RimM is a ribosome maturation factor, and the target here is the Piscirickettsia protein, or possibly one domain of it. Its site combines a largely hydrophobic strand surface with loops that expose backbone groups for hydrogen bonding. A 72-residue minibinder covers this site with its third and fourth helices.

Target sequence: MNTSHQNKVIVGRFGAAHGVCGEIKVHSFTEQKAAILDYRPWFIYQGKEWQEIPVCSNRISGKDILASIHGCQDRDIVKRYTNCDIYVTRDQLPELDEGDVYWADLEGLNVLTVEGQRLGTIGSMLETGANDVMVINGEVEHLVPYLDHVVIKVDLKAQQMIVDWDPKY

Starting binder sequence: NREIIELIEQLIEKFASADPEEREIYMKLIRILVRPIGRENYPPIFNAVARILDDRESKREILREVIEELNQ

The two are predicted to dock like this:
């Protein structure tokens, strides 16, 4: 059966080259950052085509996730991937565990506070290297960190998120 | 805490218009002032970042430092 509607889901982005032996940093957009290491294959979109990334190995070094790519054995070669978004097909993703969400599933959600005030709609995520921050577009822009004590409920069927956040300043 | 938050807002404004060397100084001052602030007072800081800064990288830089202090 032809599935002409390929469901590519963004799960991360390549960062800077690491070291001189062809490793590259990986910024994970999954709630559990290391989960990206379980997905295979990874894809990027370049030249109007999807390209599979032949990952050789992955490792965690401190706070960084590092990848080695087949055929990329020095920094100058691997730098070609810097800032490219990493995709997988949706059927590669496990069913969501309780409380787990993907960045792509958050975009477009209507955000309300626990008191019922609407902040707006999630337009993007701001990756900080620590916890990610939701960019919420309403009458004004709101920047709300994705933290366990802040994000109270995510309801993908209702397209709604509840946050414990005071928008007054 | 209101006075401290107002000082942080002023430092964010100075950070936004500062040269790279001065930005480092303002960032260190912001980090110091954020440390004593309780978690319930963080929304005003995030709101100020949204209001004052217009570029993604500057927002990322300041919010990284604030979140790192929150996680300590």
């Amino acid at each position: 059966m032809n599935t002409s509607h390929q469901n590519k889901v963004i799960v991360g982005r390549f960062g800077a080259a690491h070291g001189v032996c062809g490793e590259i940093k990986v910024h994970s957009f999954t709630e559990q950052k290391a989960a990206i290491l379980d997905y295979r294959p990874w894809f990027i979109y370049q030249g109007k085509e999807w390209q599979e990334i032949p990952v050789c190995s992955n490792r965690i070094s401190g706070k960084d996730i590092l990848a080695s790519i087949h055929g990329c054995q020095d920094r100058d070669i691997v730098k070609r991937y810097t800032n490219c978004d990493i995709y997988v097909t949706r059927d590669q993703l496990p069913e969501l565990d309780e409380g787990d969400v993907y960045w792509a599933d958050l975009e477009g959600l209507n955000v309300l506070t626990v008191e019922g005030q609407r902040l707006g709609t999630i337009g993007s995520m701001l990756e900080t290297g620590a916890n990610d921050v939701m960019v919420i577009n309403g009458e004004v822009e709101h920047l709300v960190p994705y933290l366990d004590h802040v994000v109270i409920k995510v309801d993908l069927k209702a397209q709604q998120m509840i946050v414990d956040w005071d928008p007054k300043y | 805490n209101r006075e401290i938050i107002e000082l942080i807002e002023q430092l964010i404004e100075k950070f936004a218009s500062a040269d790279p060397e001065e930005r480092e100084i303002y960032m260190k001052l912001i980090r110091i002032l954020v440390r004593p602030i309780g978690r319930e007072n963080y929304p005003p800081i995030f709101n100020a970042v949204a209001r004052i800064l217009d570029d993604r990288e500057s927002k990322r830089e300041i919010l990284r430092e604030v979140i790192e202090e929150l996680n300590q």

All structures and outcomes come from computation, and none has been measured experimentally. Each variant is compared with its parent, the best design up to that point. Residues numbered above 100 belong to the target, and the rest to the binder unless stated otherwise.

The first variant combines P43D, A50K, K59F and L63H. In the parent, Pro43 rests against Trp165 and Asp166, Ala50 against Leu143 and Leu63 against Val133, while Lys59 forms a salt bridge with Glu141. The variant ranks far worse and cannot be placed reliably on the target. Putting charged or polar groups against hydrophobic surface while removing a salt bridge offers several possible causes.

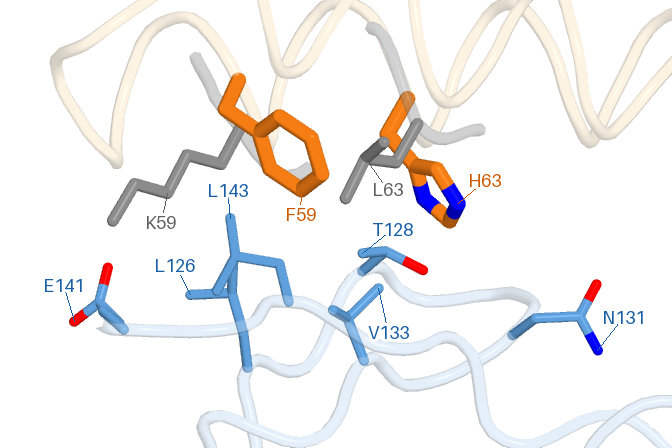
K59F and L63H near Val133, Glu141 and Leu143, with old side chains in gray, new ones in orange and target residues in blue. These views use one predicted model apiece and draw its polar contacts as dashes; the text goes by what most predictions agree on, which may be fewer bonds.

R56F and R60H replace two arginines of helix 4. Arg56 hydrogen-bonds to the Met125 backbone and touches Leu126; Arg60 bonds to the Glu127 backbone and lies along Glu127 and Thr128. Predicted binding is far weaker. Both new rings contact Leu126 and Ile67 reaches Thr128, but the backbone bonds disappear, as does a hydrogen bond from Arg39 to His149. Ring packing seems a poor substitute for the arginines' long-reaching hydrogen-bond donors.

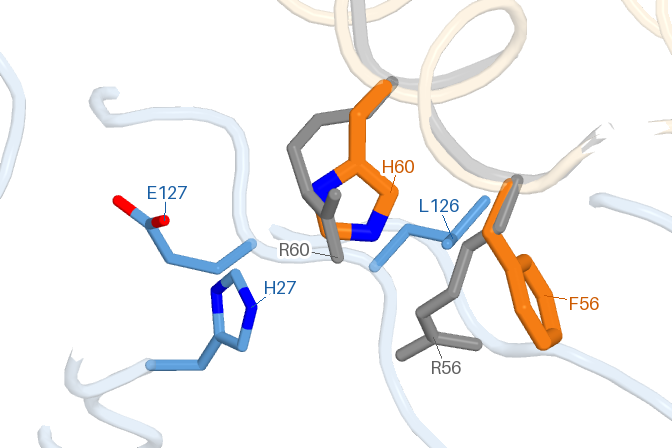
R56F and R60H beside Leu126 and Glu127, with the parent superimposed on the variant's pose.

The next variant carries R39L, K59Y, R60L and L63M, at positions that contact His149, Glu141, the Glu127 loop and Val133, respectively. It scores far below the parent, and its binding mode is uncertain. The combined removal of positively charged, hydrogen-bonding side chains may be responsible.

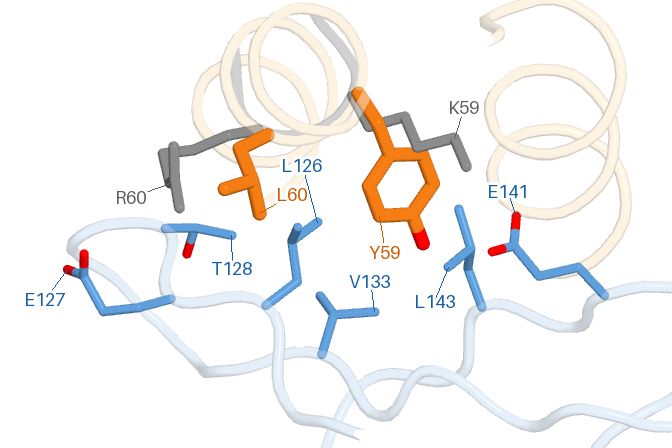
K59Y and R60L near Glu127, Thr128 and Glu141, overlaid on the parent's pose.

Y42F removes the hydroxyl from a tyrosine that grazes Trp165, and R60N shortens the side chain bonded to the Glu127 backbone. Together they are predicted to impair binding severely, leaving no dependable pose. Asparagine can donate hydrogen bonds but probably lacks the reach, although Y42F may also contribute.

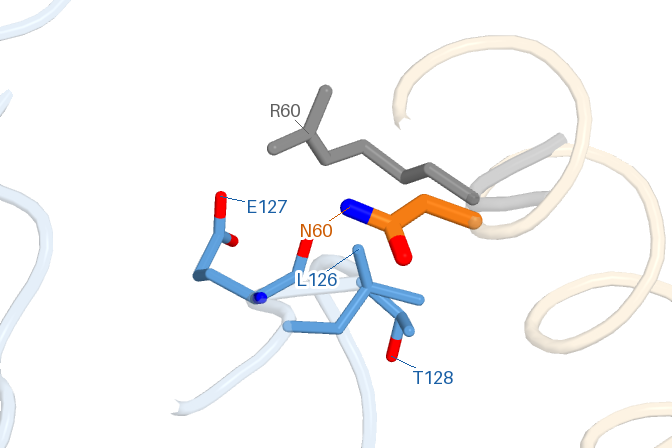
R60N beside Leu126, Glu127 and Thr128, overlaid on the parent's pose.

P44R, N47L, A50V and R60Y come next. Pro44 brushes Tyr169, Asn47 contacts that ring and bonds to the Pro167 backbone, Ala50 faces Leu143, and Arg60 holds the Glu127 loop. This is a much poorer predicted binder, with no well-defined placement. Giving up backbone hydrogen bonds on both helices is a plausible cause.

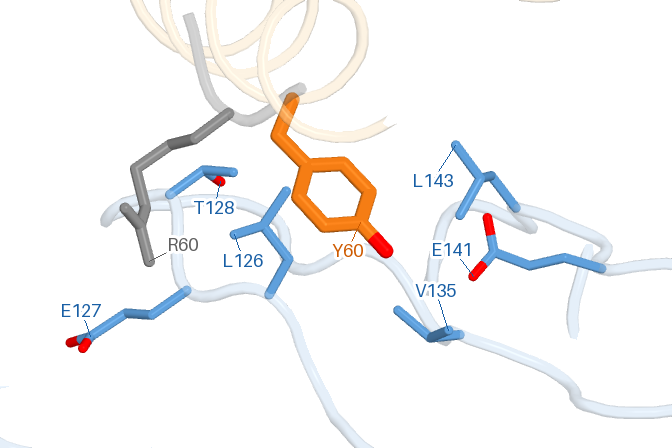
R60Y with Leu126, Glu127 and Thr128.

F46M alters the ring seated among Leu143, Pro145 and Trp165, while R64N alters an arginine that touches Thr128 and bonds to its backbone. The pair ranks far worse. No reliable complex emerges, perhaps because flexible methionine fills the hydrophobic patch less well than phenylalanine, or because asparagine falls short of Thr128.

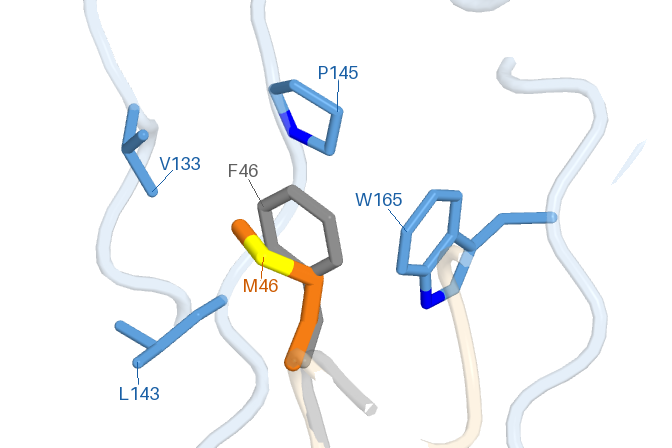
F46M among Val133, Leu143, Pro145 and Trp165.

R51K changes an arginine lying against Tyr169, and R60Y again changes the one along Glu127 and Thr128. Predicted binding is much weaker, and the pose is unresolved. Since lysine preserves the charge and much of the length at position 51, suspicion falls mainly on R60Y.

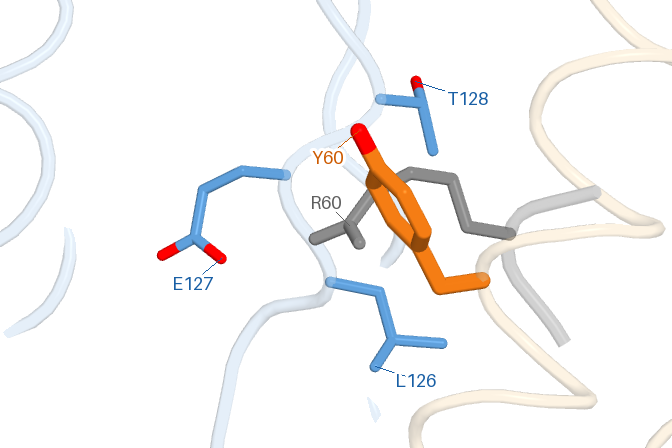
R60Y next to Leu126, Glu127 and Thr128.

Another variant joins R39A, F46H, K59L and L70P. Arg39 meets His149, Phe46 the patch around Pro145, and Lys59 Glu141, whereas Leu70 has no consistent partner. The design scores far below the parent and lacks a trustworthy pose. A more polar ring, lost polar contacts and a proline within helix 4 could each contribute.

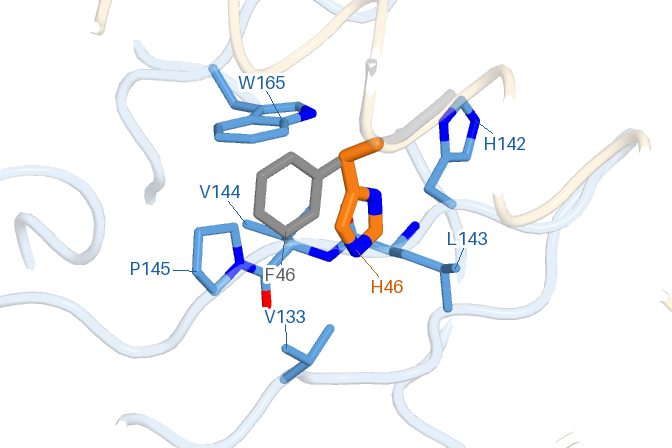
F46H near Leu143, Pro145 and Trp165, overlaid on the parent's pose.

P43A and R51L modify helix 3 where Pro43 meets Trp165 and Asp166 and Arg51 meets Tyr169. The ranking is essentially unchanged, so the parent is retained. Both replacements keep these partners, Glu9 and Ala48 also touch Tyr169, and Arg39 loses its hydrogen bond to His149. Nonpolar contact appears sufficient at the two positions, and the His149 bond looks dispensable.

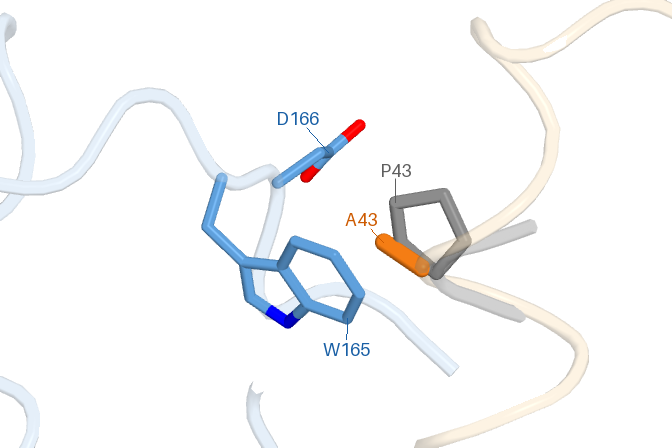
P43A against Trp165 and Asp166.

R60V and L63P affect the helix 4 residues that contact the Glu127 loop and Val133. The variant ranks far worse, without a credible binding mode. Valine's side chain cannot hydrogen-bond, and proline is likely to distort the helix.

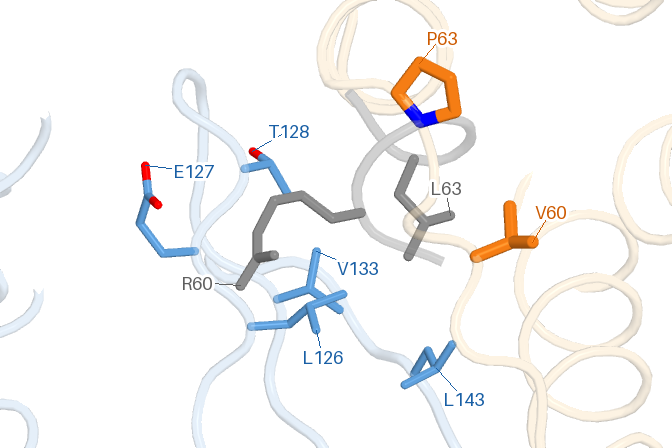
R60V and L63P near Glu127, Thr128 and Val133, overlaid on the parent's pose.

R56A and R64A truncate the arginines bonded to the backbones of Met125 and Thr128. Predicted binding is weaker. Ala56 only skims Leu126, Ala64 still touches Thr128, and Lys59 gains contact with Leu143. The missing hydrogen bonds probably explain the decline, which is milder than in the variants that replace Arg60.

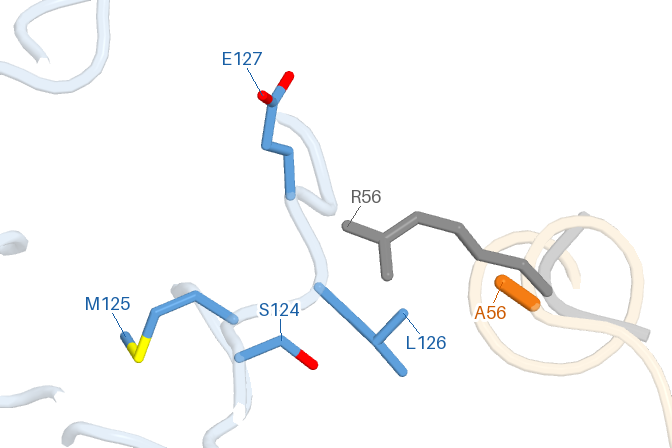
R56A beside Ser124, Met125 and Leu126.

A50G removes the methyl group facing Leu143, and R56H replaces the arginine at Met125 and Leu126. The result is a far poorer predicted binder whose position cannot be assigned. Because the previous variant keeps a pose without Arg56, glycine may add to the damage by loosening helix 3, though histidine could also fit badly.

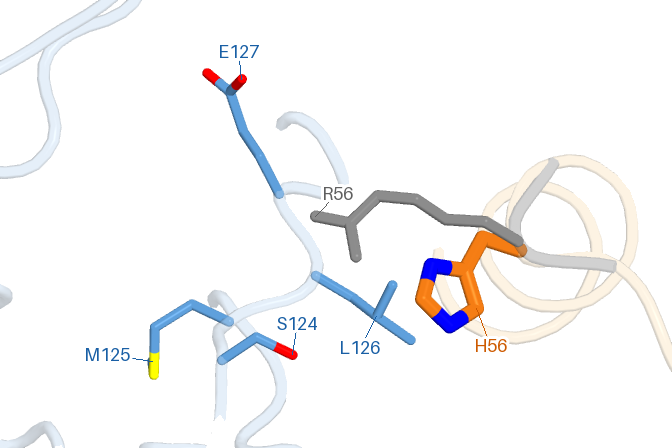
R56H beside Ser124, Met125 and Leu126.

M27V, in helix 2, and I37L, in a loop, change residues that make no lasting contact with the target. This variant ranks better and becomes the parent. Neither new residue engages the target steadily, but Leu70 now rests against Leu147. An adjustment of the binder's own packing is conceivable, although the contacts do not establish a cause or distinguish the two mutations.

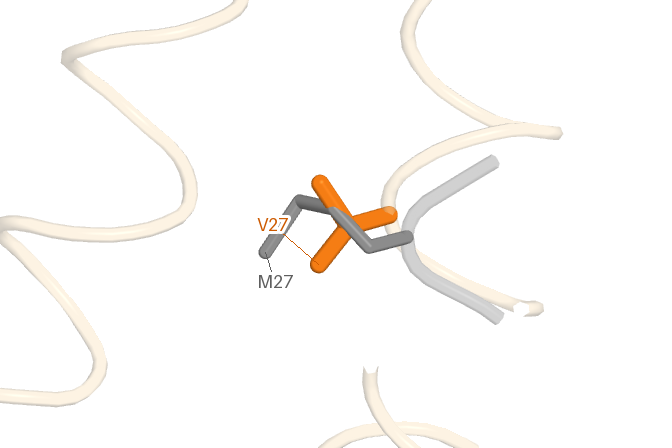
M27V in helix 2, with no target residue close enough to show.

Y42K and A50V are made in helix 3 of this new parent, where Tyr42 lightly touches Trp165 and Ala50 faces Leu143. The variant scores far below the parent, has no reliable pose and is not carried forward. Lysine may bring charge into hydrophobic surroundings, and valine may crowd Leu143.

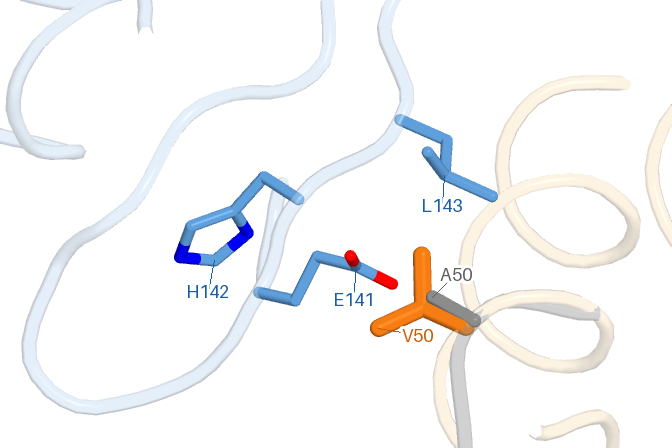
A50V near Glu141, His142 and Leu143, overlaid on the parent's pose.

The same parent then receives K28R and L29Q in helix 2, and S58A and I67L in helix 4. Of the original residues, only Ile67 consistently touches the target, at Ala130 and Asn131. The combination is predicted to improve binding and is carried forward as the new parent. Leu67 retains Asn131 alone, Tyr42 settles against Leu147 and Trp165, and Ala50 reaches Tyr169, while Leu70 leaves Leu147. Helix 3 may sit more snugly, but no single mutation can be credited.

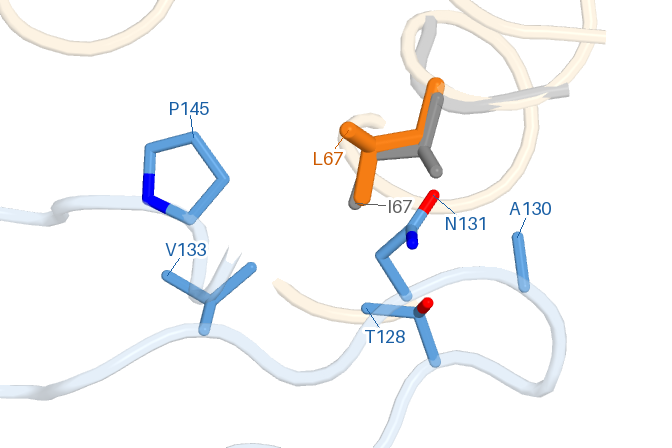
I67L near Thr128, Ala130 and Asn131, with the previous parent superimposed on the variant's pose.

R39K, F46H, V49A and L67M are introduced together. Arg39 touches His149, Val49 meets Leu143, Leu67 meets Asn131, and Phe46 nestles among Val133, Leu143, Pro145 and Trp165. Predicted binding is far weaker, and the complex is poorly defined. Histidine and alanine probably cover the hydrophobic surface less well, consistent with the earlier variant containing F46H.

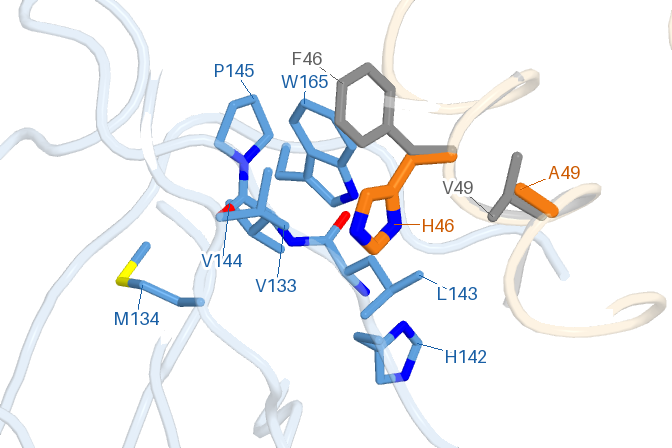
F46H and V49A near Val133, Leu143, Pro145 and Trp165, overlaid on the parent's pose.

E24R and I62V alter residues with no regular target partner. The variant scores about level with the parent, which is kept. Both positions stay out of steady contact, Val49 loses Leu143, and Arg60 moves away from the like-charged Arg13 of the target. Lost packing and relieved repulsion may offset each other.

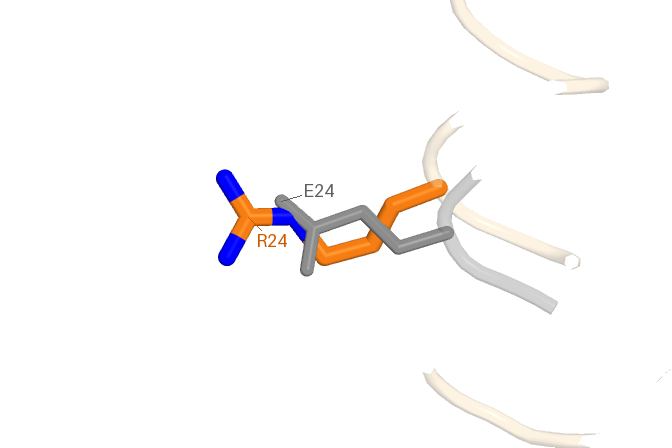
E24R in helix 2, with no target residue close enough to show.

The best design carries M27V, K28R, L29Q, I37L, S58A and I67L. It ranks far better than the starting design, and its interface is predicted with confidence.

Final binder sequence: NREIIELIEQLIEKFASADPEEREIYVRQIRILVRPLGRENYPPIFNAVARILDDREAKREILREVLEELNQ

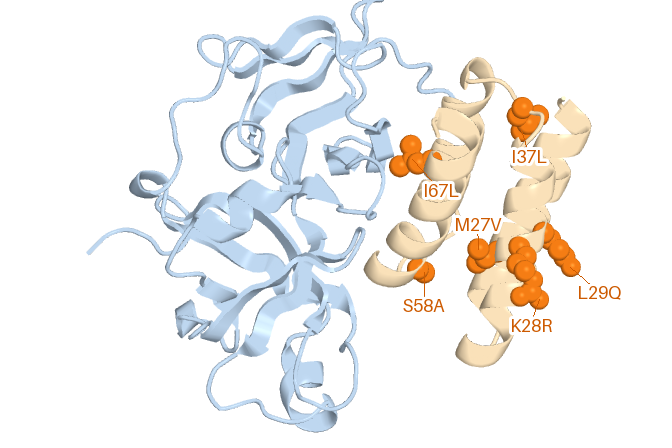
The final complex, with the target in pale blue, the binder in pale orange and side chains that differ from the start as orange spheres.

The predictions favor a binder that covers the hydrophobic strands of RimM and hydrogen-bonds to the backbone on either side. On helix 3, this means a nonpolar aromatic ring at position 46, supported by Tyr42 against Leu147 and Trp165 and by Val49 and a small Ala50 against Leu143. Asn47 supplies an amide for the target backbone, at Asp166 and Lys168 in the final model. Positions 43 and 51 are more permissive, accepting alanine and leucine together.

On helix 4, the predictions favor long hydrogen-bond donors, with Arg56 at Ser124 and Met125 and Arg60 at Glu127, despite the nearby Arg13 of the target. Every variant replacing Arg60 ranks far worse, although none changes it alone. Lys59 pairs with Glu141, Leu63 covers Val133 and Leu143, Arg64 lies against Thr128, and Leu67 and Asn71 meet Asn131. The changes to avoid appear to be shortening these arginines, placing polar or charged groups on the hydrophobic patch, and introducing proline or glycine within the contacting helices. The predicted gains come from grouped, mostly conservative mutations at the margin of the interface or away from it, which leave its central side chains intact.